Q: What is the target?

A: It is the damage-inducible protein DinB from Acidobacteriota, or possibly one domain of it. The site is mostly helical, with adjoining strands and loops, and mixes hydrophobic side chains with several histidines.

Q: The target sequence is: MEIESFVSNWNRIHKQTARVLQAAPADKLEWQPAVGMFTLRQLITHIPQAELMIARSALAGSMQKADLDLSNAGVEEIVNAFDRNHAELAEEVSKLTPEQVDEEVEAFGHKMPRRVLLRVMTEHEIHHRGQLFTYLRLAGVEPPNIY

The starting design, a 94-residue minibinder, is: SDLLLFLYFGYRELMDARADDDDDDDDDEEDEAIVEAAAEVYRAEGGSPEEIWNAILNERPGFVYIVDPEAAARLRARVEAAIEEAEEEEEEEQ

The two are predicted to dock like this:
Amino acid sequence: MEIESFVSNWNRIHKQTARVLQAAPADKLEWQPAVGMFTLRQLITHIPQAELMIARSALAGSMQKADLDLSNAGVEEIVNAFDRNHAELAEEVSKLTPEQVDEEVEAFGHKMPRRVLLRVMTEHEIHHRGQLFTYLRLAGVEPPNIY
Amino acid sequence: SDLLLFLYFGYRELMDARADDDDDDDDDEEDEAIVEAAAEVYRAEGGSPEEIWNAILNERPGFVYIVDPEAAARLRARVEAAIEEAEEEEEEEQ
């Protein structure tokens, strides 16, 4: 993994995800597609919360908690927190050496190279962004063009 | 949260390890991986059977389970049984 290329790709992913988050209808935040699924609020707060937790765990090399309380936040506040956290995390990740990128870490009950945990972080974000795209359609919102 | 990410990781690693097996029982092995991951989540963080099932629903393409509710009900029953077994094991250790 070339860390500069990873961060460049992550910045692109982040901008795309932030645009989809901003499209969330504020008047439907408590709606959910089916019993047991995230509400729209839970989904759009999970994305920045999970990124923060995974990125901090990757940087530390061990499981980290990332308390980001967005339970009462509006869409604008959620996106602003997501943007700020990304900028800080990307700066720290950009400083990883090739040796540190290949170093074994332990988080989420598993041992893996740091580069694998960083890849899972971006895969998890894209997965939930796709889920959010579907939520927007079901809520009657045309999703933004991010491609 | 931690439970959702743990399920995602455990499931993916298990399925990747078996990706080059073309046996017809691969669907049963996917279900077994989900059942095993649910028990691991319970042992690591606790939680009710409903909470753990909802985590599975939200970290997978949940819409598949909605369109085949009989298959979802069978898998849910196996998940709940595995959690109950793990709960009994903890009580015996206390």
């Amino acid at each position: 993994m070339e860390i500069e290329s990873f961060v460049s790709n992550w910045n692109r992913i982040h901008k795309q995800t932030a645009r989809v988050l901003q499209a969330a209808p504020a008047d439907k935040l408590e709606w959910q597609p089916a019993v047991g699924m995230f509400t729209l609020r839970q989904l759009i707060t999970h994305i920045p919360q999970a990124e923060l937790m995974i990125a901090r765990s990757a940087l530390a090399g061990s499981m980290q908690k990332a308390d980001l309380d967005l339970s009462n936040a509006g869409v604008e506040e959620i996106v602003n927190a997501f943007d700020r956290n990304h900028a800080e995390l990307a700066e720290e990740v950009s400083k990883l050496t090739p040796e540190q990128v290949d170093e074994e870490v332990e988080a989420f009950g598993h041992k893996m190279p740091r580069r694998v945990l960083l890849r899972v972080m971006t895969e998890h974000e894209i997965h939930h962004r796709g889920q959010l795209f579907t939520y927007l359609r079901l809520a009657g919102v045309e999703p933004p063009n991010i491609y | 949260s931690d439970l959702l990410l743990f399920l995602y990781f455990g499931y993916r690693e298990l399925m990747d390890a078996r990706a080059d097996d073309d046996d017809d029982d691969d669907d049963d092995e996917e279900d077994e991986a989900i059942v095993e991951a649910a028990a691991e989540v319970y042992r690591a963080e606790g939680g009710s059977p409903e909470e753990i099932w909802n985590a599975i629903l939200n970290e997978r393409p949940g819409f598949v389970y909605i369109v085949d509710p009989e298959a979802a009900a069978r898998l849910r029953a196996r998940v709940e049984a595995a959690i109950e077994e793990a709960e009994e094991e903890e009580e015996e250790e206390q």

How do they meet?

A: Binder helix 1 lies against target residues including I54, F108 and V120. Binder helix 3 meets the target's G36 to F38 loop and nearby histidines. All structures and outcomes here come from computation, and none is confirmed by experiment. Each step makes substitutions in the template, meaning the best binder so far.

Q: Do N to M at position 54 and L to R at position 57 gain or lose affinity?

A: The variant is predicted to lose affinity, so the starting design remains the template. Binder N54 and L57, in helix 3, both rest against target G36, and L57 also touches target M37. The variant has no reliable placement. Longer side chains, one charged, may fit this loop poorly, but their effects cannot be separated.

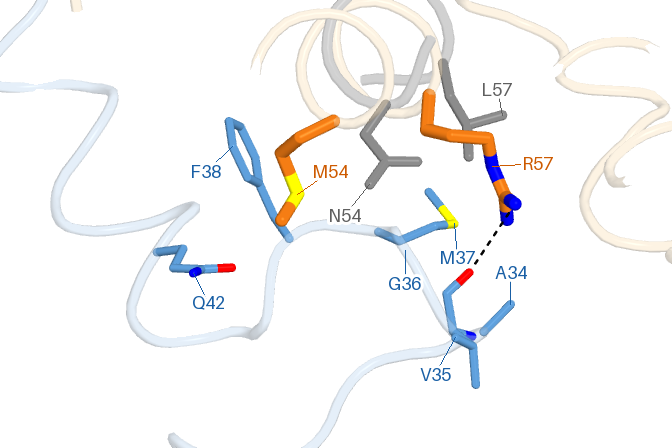
N to M at position 54 and L to R at position 57 near target G36, M37 and F38, with old side chains gray, new ones orange and target residues blue. Only one of the repeated predictions is pictured each time, with dashes for its possible hydrogen bonds; some don't hold up in repeat predictions, and the text doesn't count them.

Q: Does E to I at position 13 improve binding, or is it a liability?

A: It improves predicted binding, and I13 enters the template. Both side chains lie against target H110 from helix 1. The partner is unchanged, so the inference is that a nonpolar group suits that ring better than a carboxylate does.

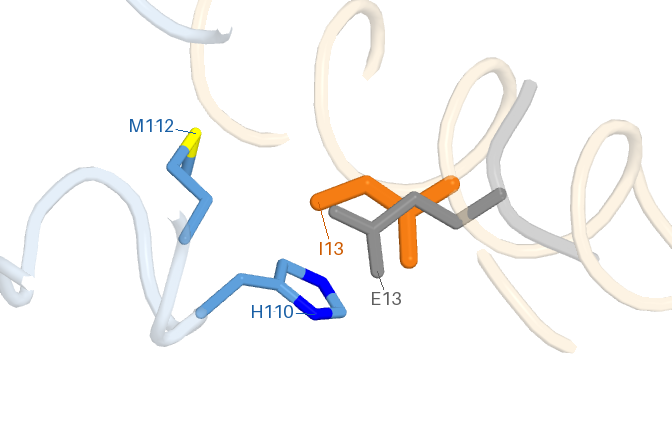
E to I at position 13, beside target H110 and M112.

Q: With I to V at position 13 and E to Y at position 59, does the binder hold more tightly?

A: No, modelled binding is essentially unchanged, and the template stays. Binder V13 keeps the contact with target H110. In helix 3, binder E59 hydrogen bonds to target H46, H124 and H128, with a backbone bond to H127, whereas Y59 only grazes H127. That polar network apparently matters less than it looks.

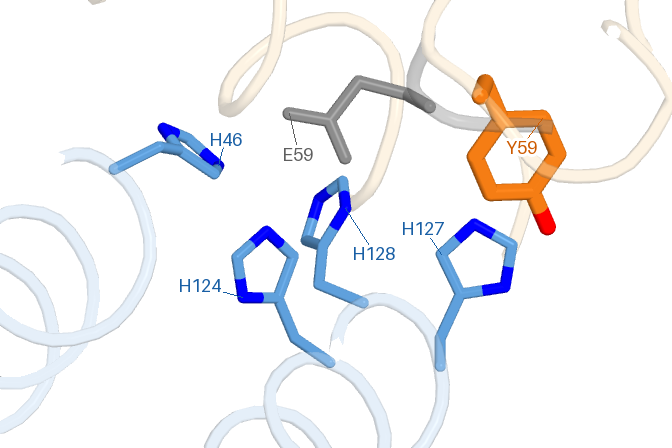
E to Y at position 59, among target H46, H124, H127 and H128.

Q: Is affinity gained or lost with L to K at position 4 and R to E at position 60?

A: Neither, by prediction, so both are dropped. Binder L4 in helix 1 touches target F38 and H46, while K4 retains only F38. Binder loop position 60 just brushes target H127 with either charge, which may explain its tolerance.

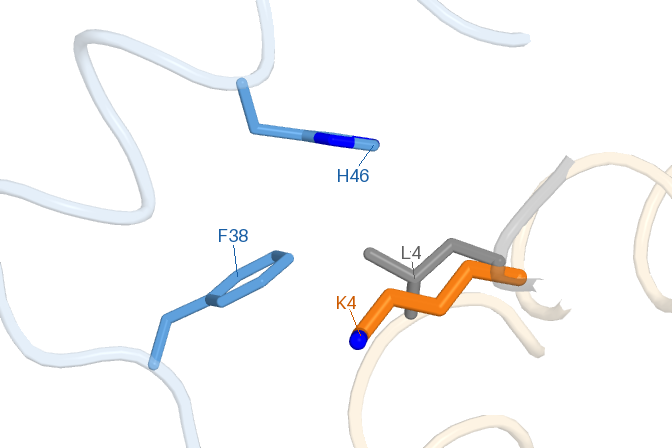
L to K at position 4, beside target F38 and H46.

Q: Is L to I at position 5 an improvement or a liability?

A: It is predicted to be neutral, and L5 stays. From helix 1, it nestles among target A50, M53, I54, F108 and H124. Isoleucine keeps all but H124, so a hydrophobic side chain of equal size seems sufficient.

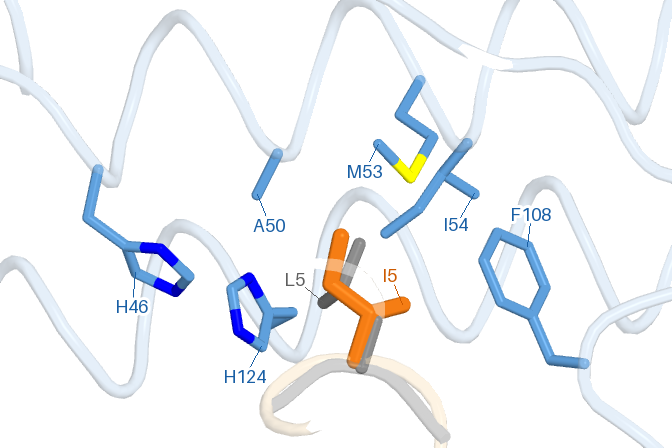
L to I at position 5, among target A50, M53, I54, F108 and H124.

Q: Does D to E at position 16 make binding tighter?

A: No, computed binding is about the same, and D16 stays. This helix 1 residue hardly reaches target R119, while the longer glutamate forms a salt bridge with it. Competition from water may leave such a pair little net benefit.

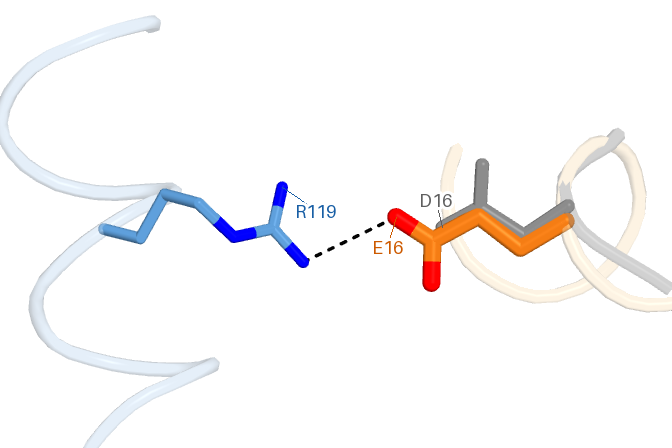
D to E at position 16, beside target R119.

Q: Does pairing L to A at position 5 with D to E at position 16 gain or lose affinity?

A: It loses a great deal of predicted affinity and is discarded. The binder no longer has a dependable pose. Since E16 alone is neutral, A5 is the likely cause: a methyl group probably cannot fill the hydrophobic space around target I54 and F108.

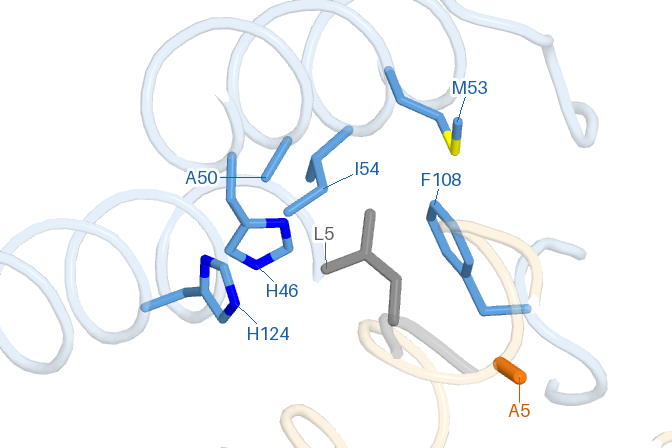
L to A at position 5, laid onto the template's pose near target A50, I54 and F108.

Q: Do F to Y at position 6 and G to D at position 10 help or hinder?

A: Together they are neutral in the prediction, and the template stands. In helix 1, binder Y6 keeps the contacts of F6 with target F108 and G109 but loses M63. Binder D10 hydrogen bonds to target H110, which G10 scarcely meets. The effects could both be small, or could cancel.

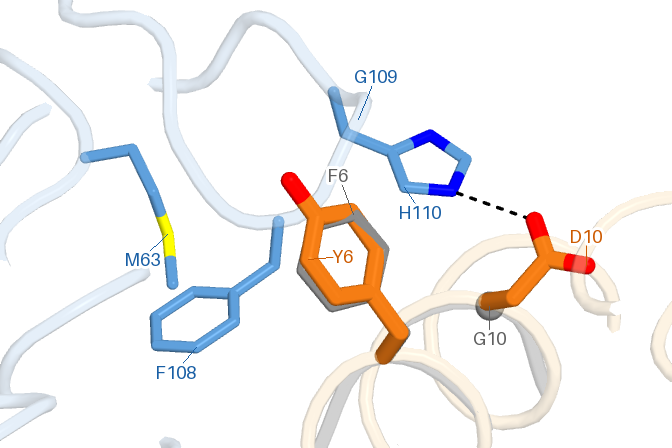
F to Y at position 6 and G to D at position 10, near target M63, F108, G109 and H110.

Q: Is binding tighter with L to F at position 4 and D to G at position 22?

A: Yes, it is predicted to be tighter, and both join the template. Binder F4 keeps target F38 but gives up H46, while binder N58 gains a backbone hydrogen bond to target H127. Binder loop position 22 has no lasting target contact either way. The larger ring may help, but the contacts do not settle the cause.

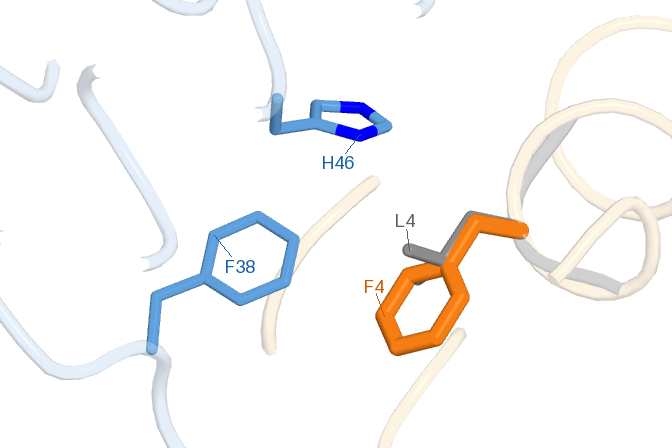
L to F at position 4, beside target F38 and H46.

Q: Does R to Y at position 12 gain or lose affinity?

A: Neither is predicted, so R12 stays in helix 1. It forms a salt bridge with target E123 but sits near the like charge of target R119. Tyrosine instead hydrogen bonds to R119 and leans on target V120. Elsewhere, binder D2 trades target M53 for a salt bridge with K65, while binder D16 and N58 lose their links to target R119 and H127, respectively. These exchanges seem to balance.

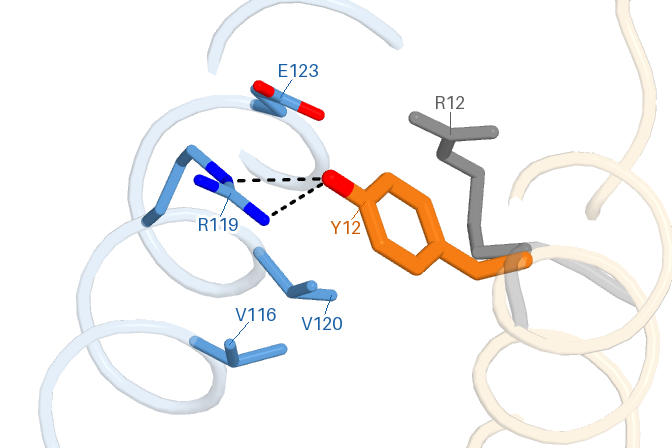
R to Y at position 12, near target R119, V120 and E123.

Q: Are F to R at position 9 and E to D at position 59 an improvement or a liability?

A: They are a severe predicted liability, and neither is kept. No trustworthy pose emerges. Binder F9, in helix 1, normally sits among target I54, F108, M112, L117 and V120, where burying a charge should be costly. Binder D59 may also fall short of the target histidines. The earlier tolerance of Y59 points toward R9, without isolating it.

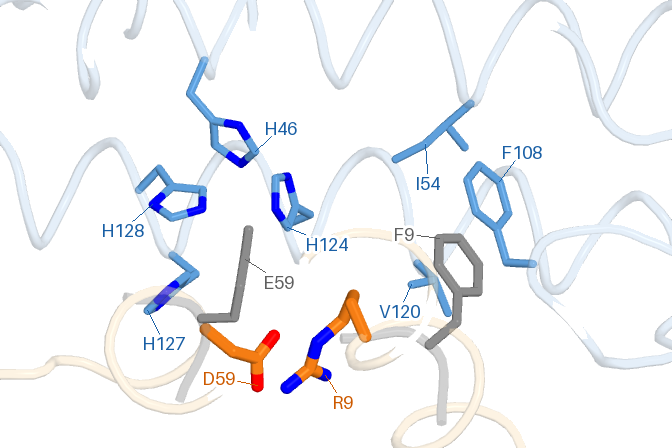
F to R at position 9 and E to D at position 59, laid onto the template's pose near target F108, V120 and H124.

Q: Does F to Y at position 6, on its own, tighten binding?

A: Yes, modelled binding is tighter, and Y6 is carried forward. Both rings touch target M63, F108 and G109, so the contacts do not explain the gain. The earlier neutral step with Y6 differs in having D10 and an older template.

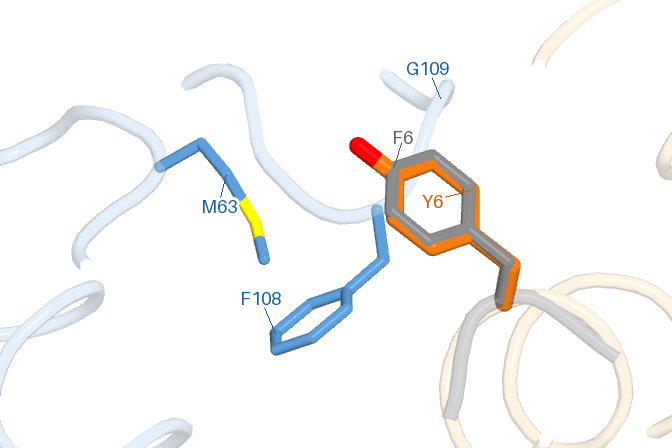
F to Y at position 6, beside target M63, F108 and G109.

Q: Does affinity rise or fall with Y to F at position 8 and E to L at position 59?

A: Predicted affinity rises, and both enter the template. In helix 1, binder Y8 touches target V120 and H124, and F8 adds E123 and H127. Binder L59 gives up the histidine hydrogen bonds and only skims target H127. Among other shifts, binder F4 moves from target F38 to H128, and binder L5 from target M53 to H46. Nonpolar packing seems to replace polar bonding around the histidines, though neither substitution can claim the credit alone.

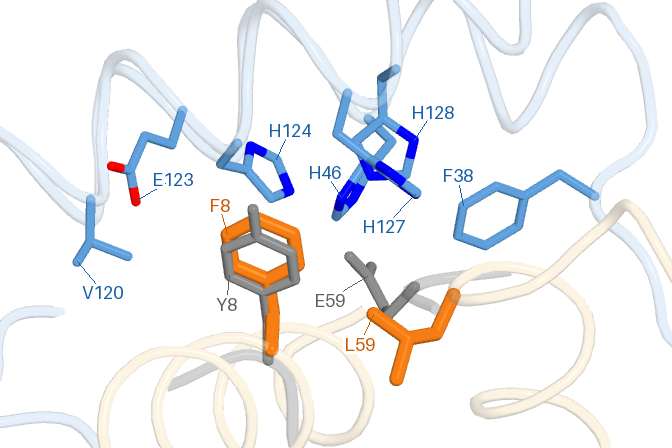
Y to F at position 8 and E to L at position 59, near target V120, E123, H124 and H127.

Q: Do F to L at position 4 and Y to F at position 6 improve binding or impair it?

A: They impair predicted binding, so F4 and Y6 stay. Binder F4 touches target H124 and H128, whereas L4 touches F38 and H128. Binder position 6 keeps its partners, but binder I13 loses target M112. The result agrees with the earlier gains, as both substitutions are reversions.

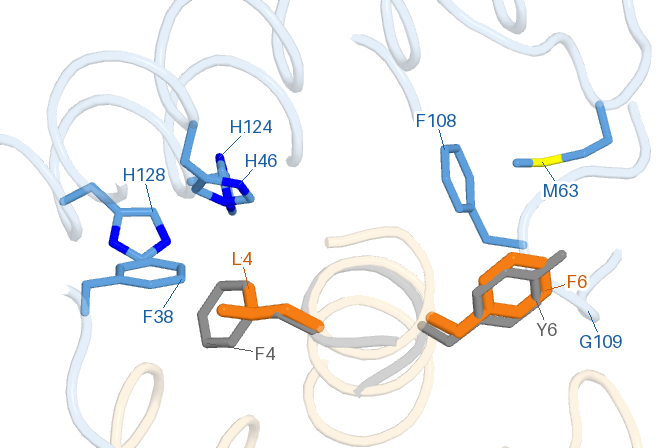
F to L at position 4 and Y to F at position 6, near target F38, F108, H124 and H128.

Q: Does the variant with E to T at position 29 bind more tightly?

A: No, expected binding is essentially unchanged, and E29 stays. Neither side chain makes a stable target contact from this part of helix 2, which probably explains the indifference.

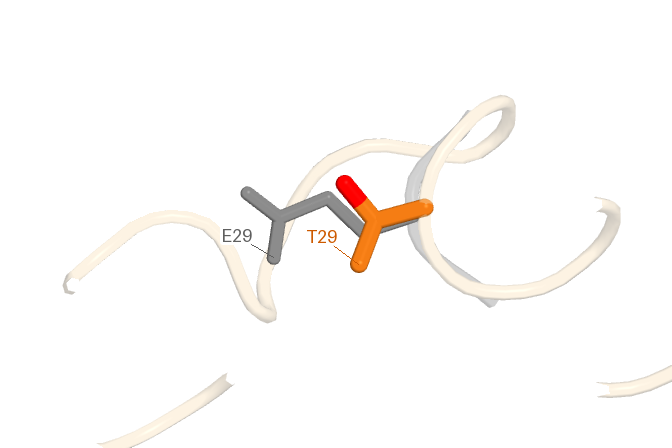
E to T at position 29, with no target residue close enough to draw.

Q: Is affinity gained or lost with G to Y at position 10 and P to A at position 61?

A: It is lost in the prediction, and the template stands. Binder Y10 lies against target G109 and H110, where glycine hardly touches. In helix 4, binder P61 grazes target M37 and H127, and A61 only H127. Some contacts form elsewhere, but binder F8, I13 and E40 lose target E123, M112 and H110, respectively. The added bulk may shift the binder, or removing proline may alter its backbone.

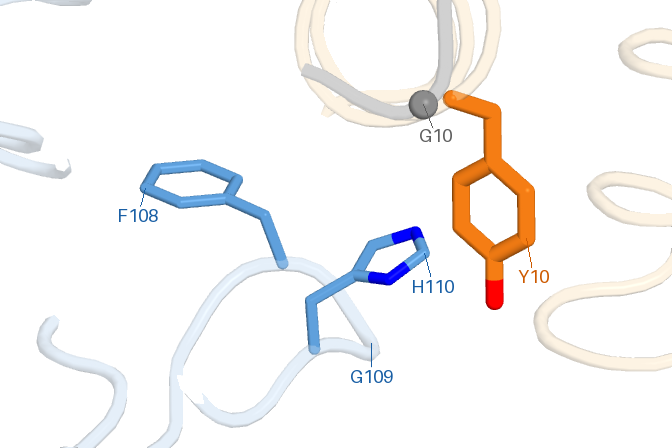
G to Y at position 10, beside target F108, G109 and H110.

Q: Do F to W at position 4 and D to I at position 16 improve binding, or are they a liability?

A: They are a large predicted liability and are dropped. Binder W4 keeps target H128 but exchanges H124 for H46 and H127. Binder I16 touches target R119 without the salt bridge that D16 makes. Binder Y6, F8 and F9 also lose target G109, E123 and M112, respectively. The bulkier ring may displace helix 1, and the lost charge pair may contribute.

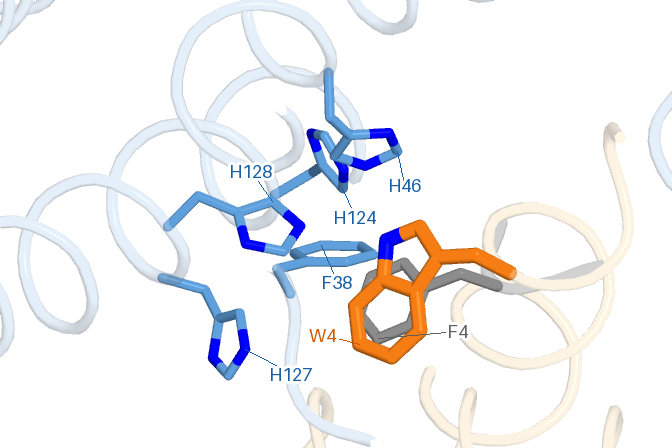
F to W at position 4, among target H46, H124, H127 and H128.

Q: Is binding tighter with Y to L at position 6 and V to E at position 64?

A: No, computed binding is about the same, and the template stays. Binder L6 retains target F108 but loses M63 and G109. In helix 4, binder V64 rests on target A34 and M37, while E64 has no steady partner. Binder E40 also loses its hydrogen bond to target H110. The contacts do not explain why these losses cost so little.

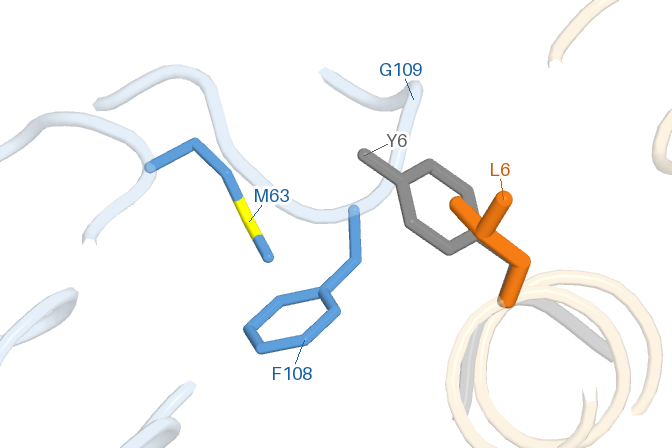
Y to L at position 6, beside target M63, F108 and G109.

Q: Which design is best overall?

A: It is the template carrying F4, Y6, F8, I13, G22 and L59, which has a confidently modelled interface and is predicted to bind far better than the start. Its sequence is: SDLFLYLFFGYRILMDARADDGDDDDDDEEDEAIVEAAAEVYRAEGGSPEEIWNAILNLRPGFVYIVDPEAAARLRARVEAAIEEAEEEEEEEQ

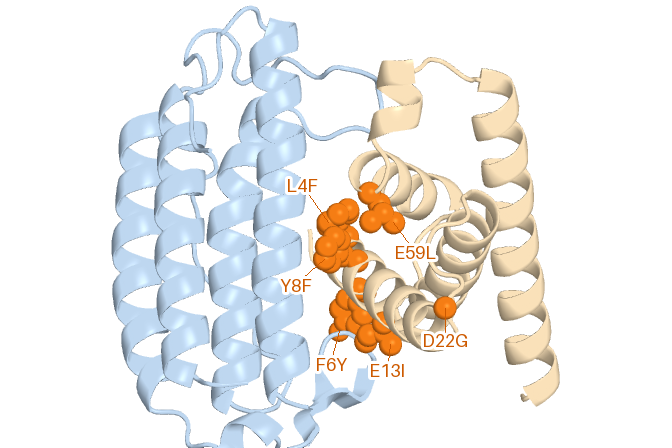
The whole final complex, with the target pale blue, the binder pale orange and side chains that differ from the start as orange spheres.

Q: What does this target want from a binder?

A: The predictions favor a hydrophobic face on helix 1. At its center, binder L5 and F9 cover the patch around target I54 and F108, with isoleucine also acceptable at position 5. Binder F4 and F8 meet the target histidines, although each is favored alongside another substitution. Binder position 13 suits isoleucine or valine against target H110. At binder position 6, tyrosine is preferred to phenylalanine, yet leucine is tolerated in one pairing.

Binder R12 and D16 pair with target E123 and R119, though Y12 or E16 serves about as well, and the hydrogen bonds of binder E59 appear dispensable. The predictions also favor keeping binder N54 and L57 against the target's G36 loop. On the evidence of paired substitutions, they argue against a tiny side chain at binder position 5, a charge at 9, tryptophan at 4 and a bulky ring at 10.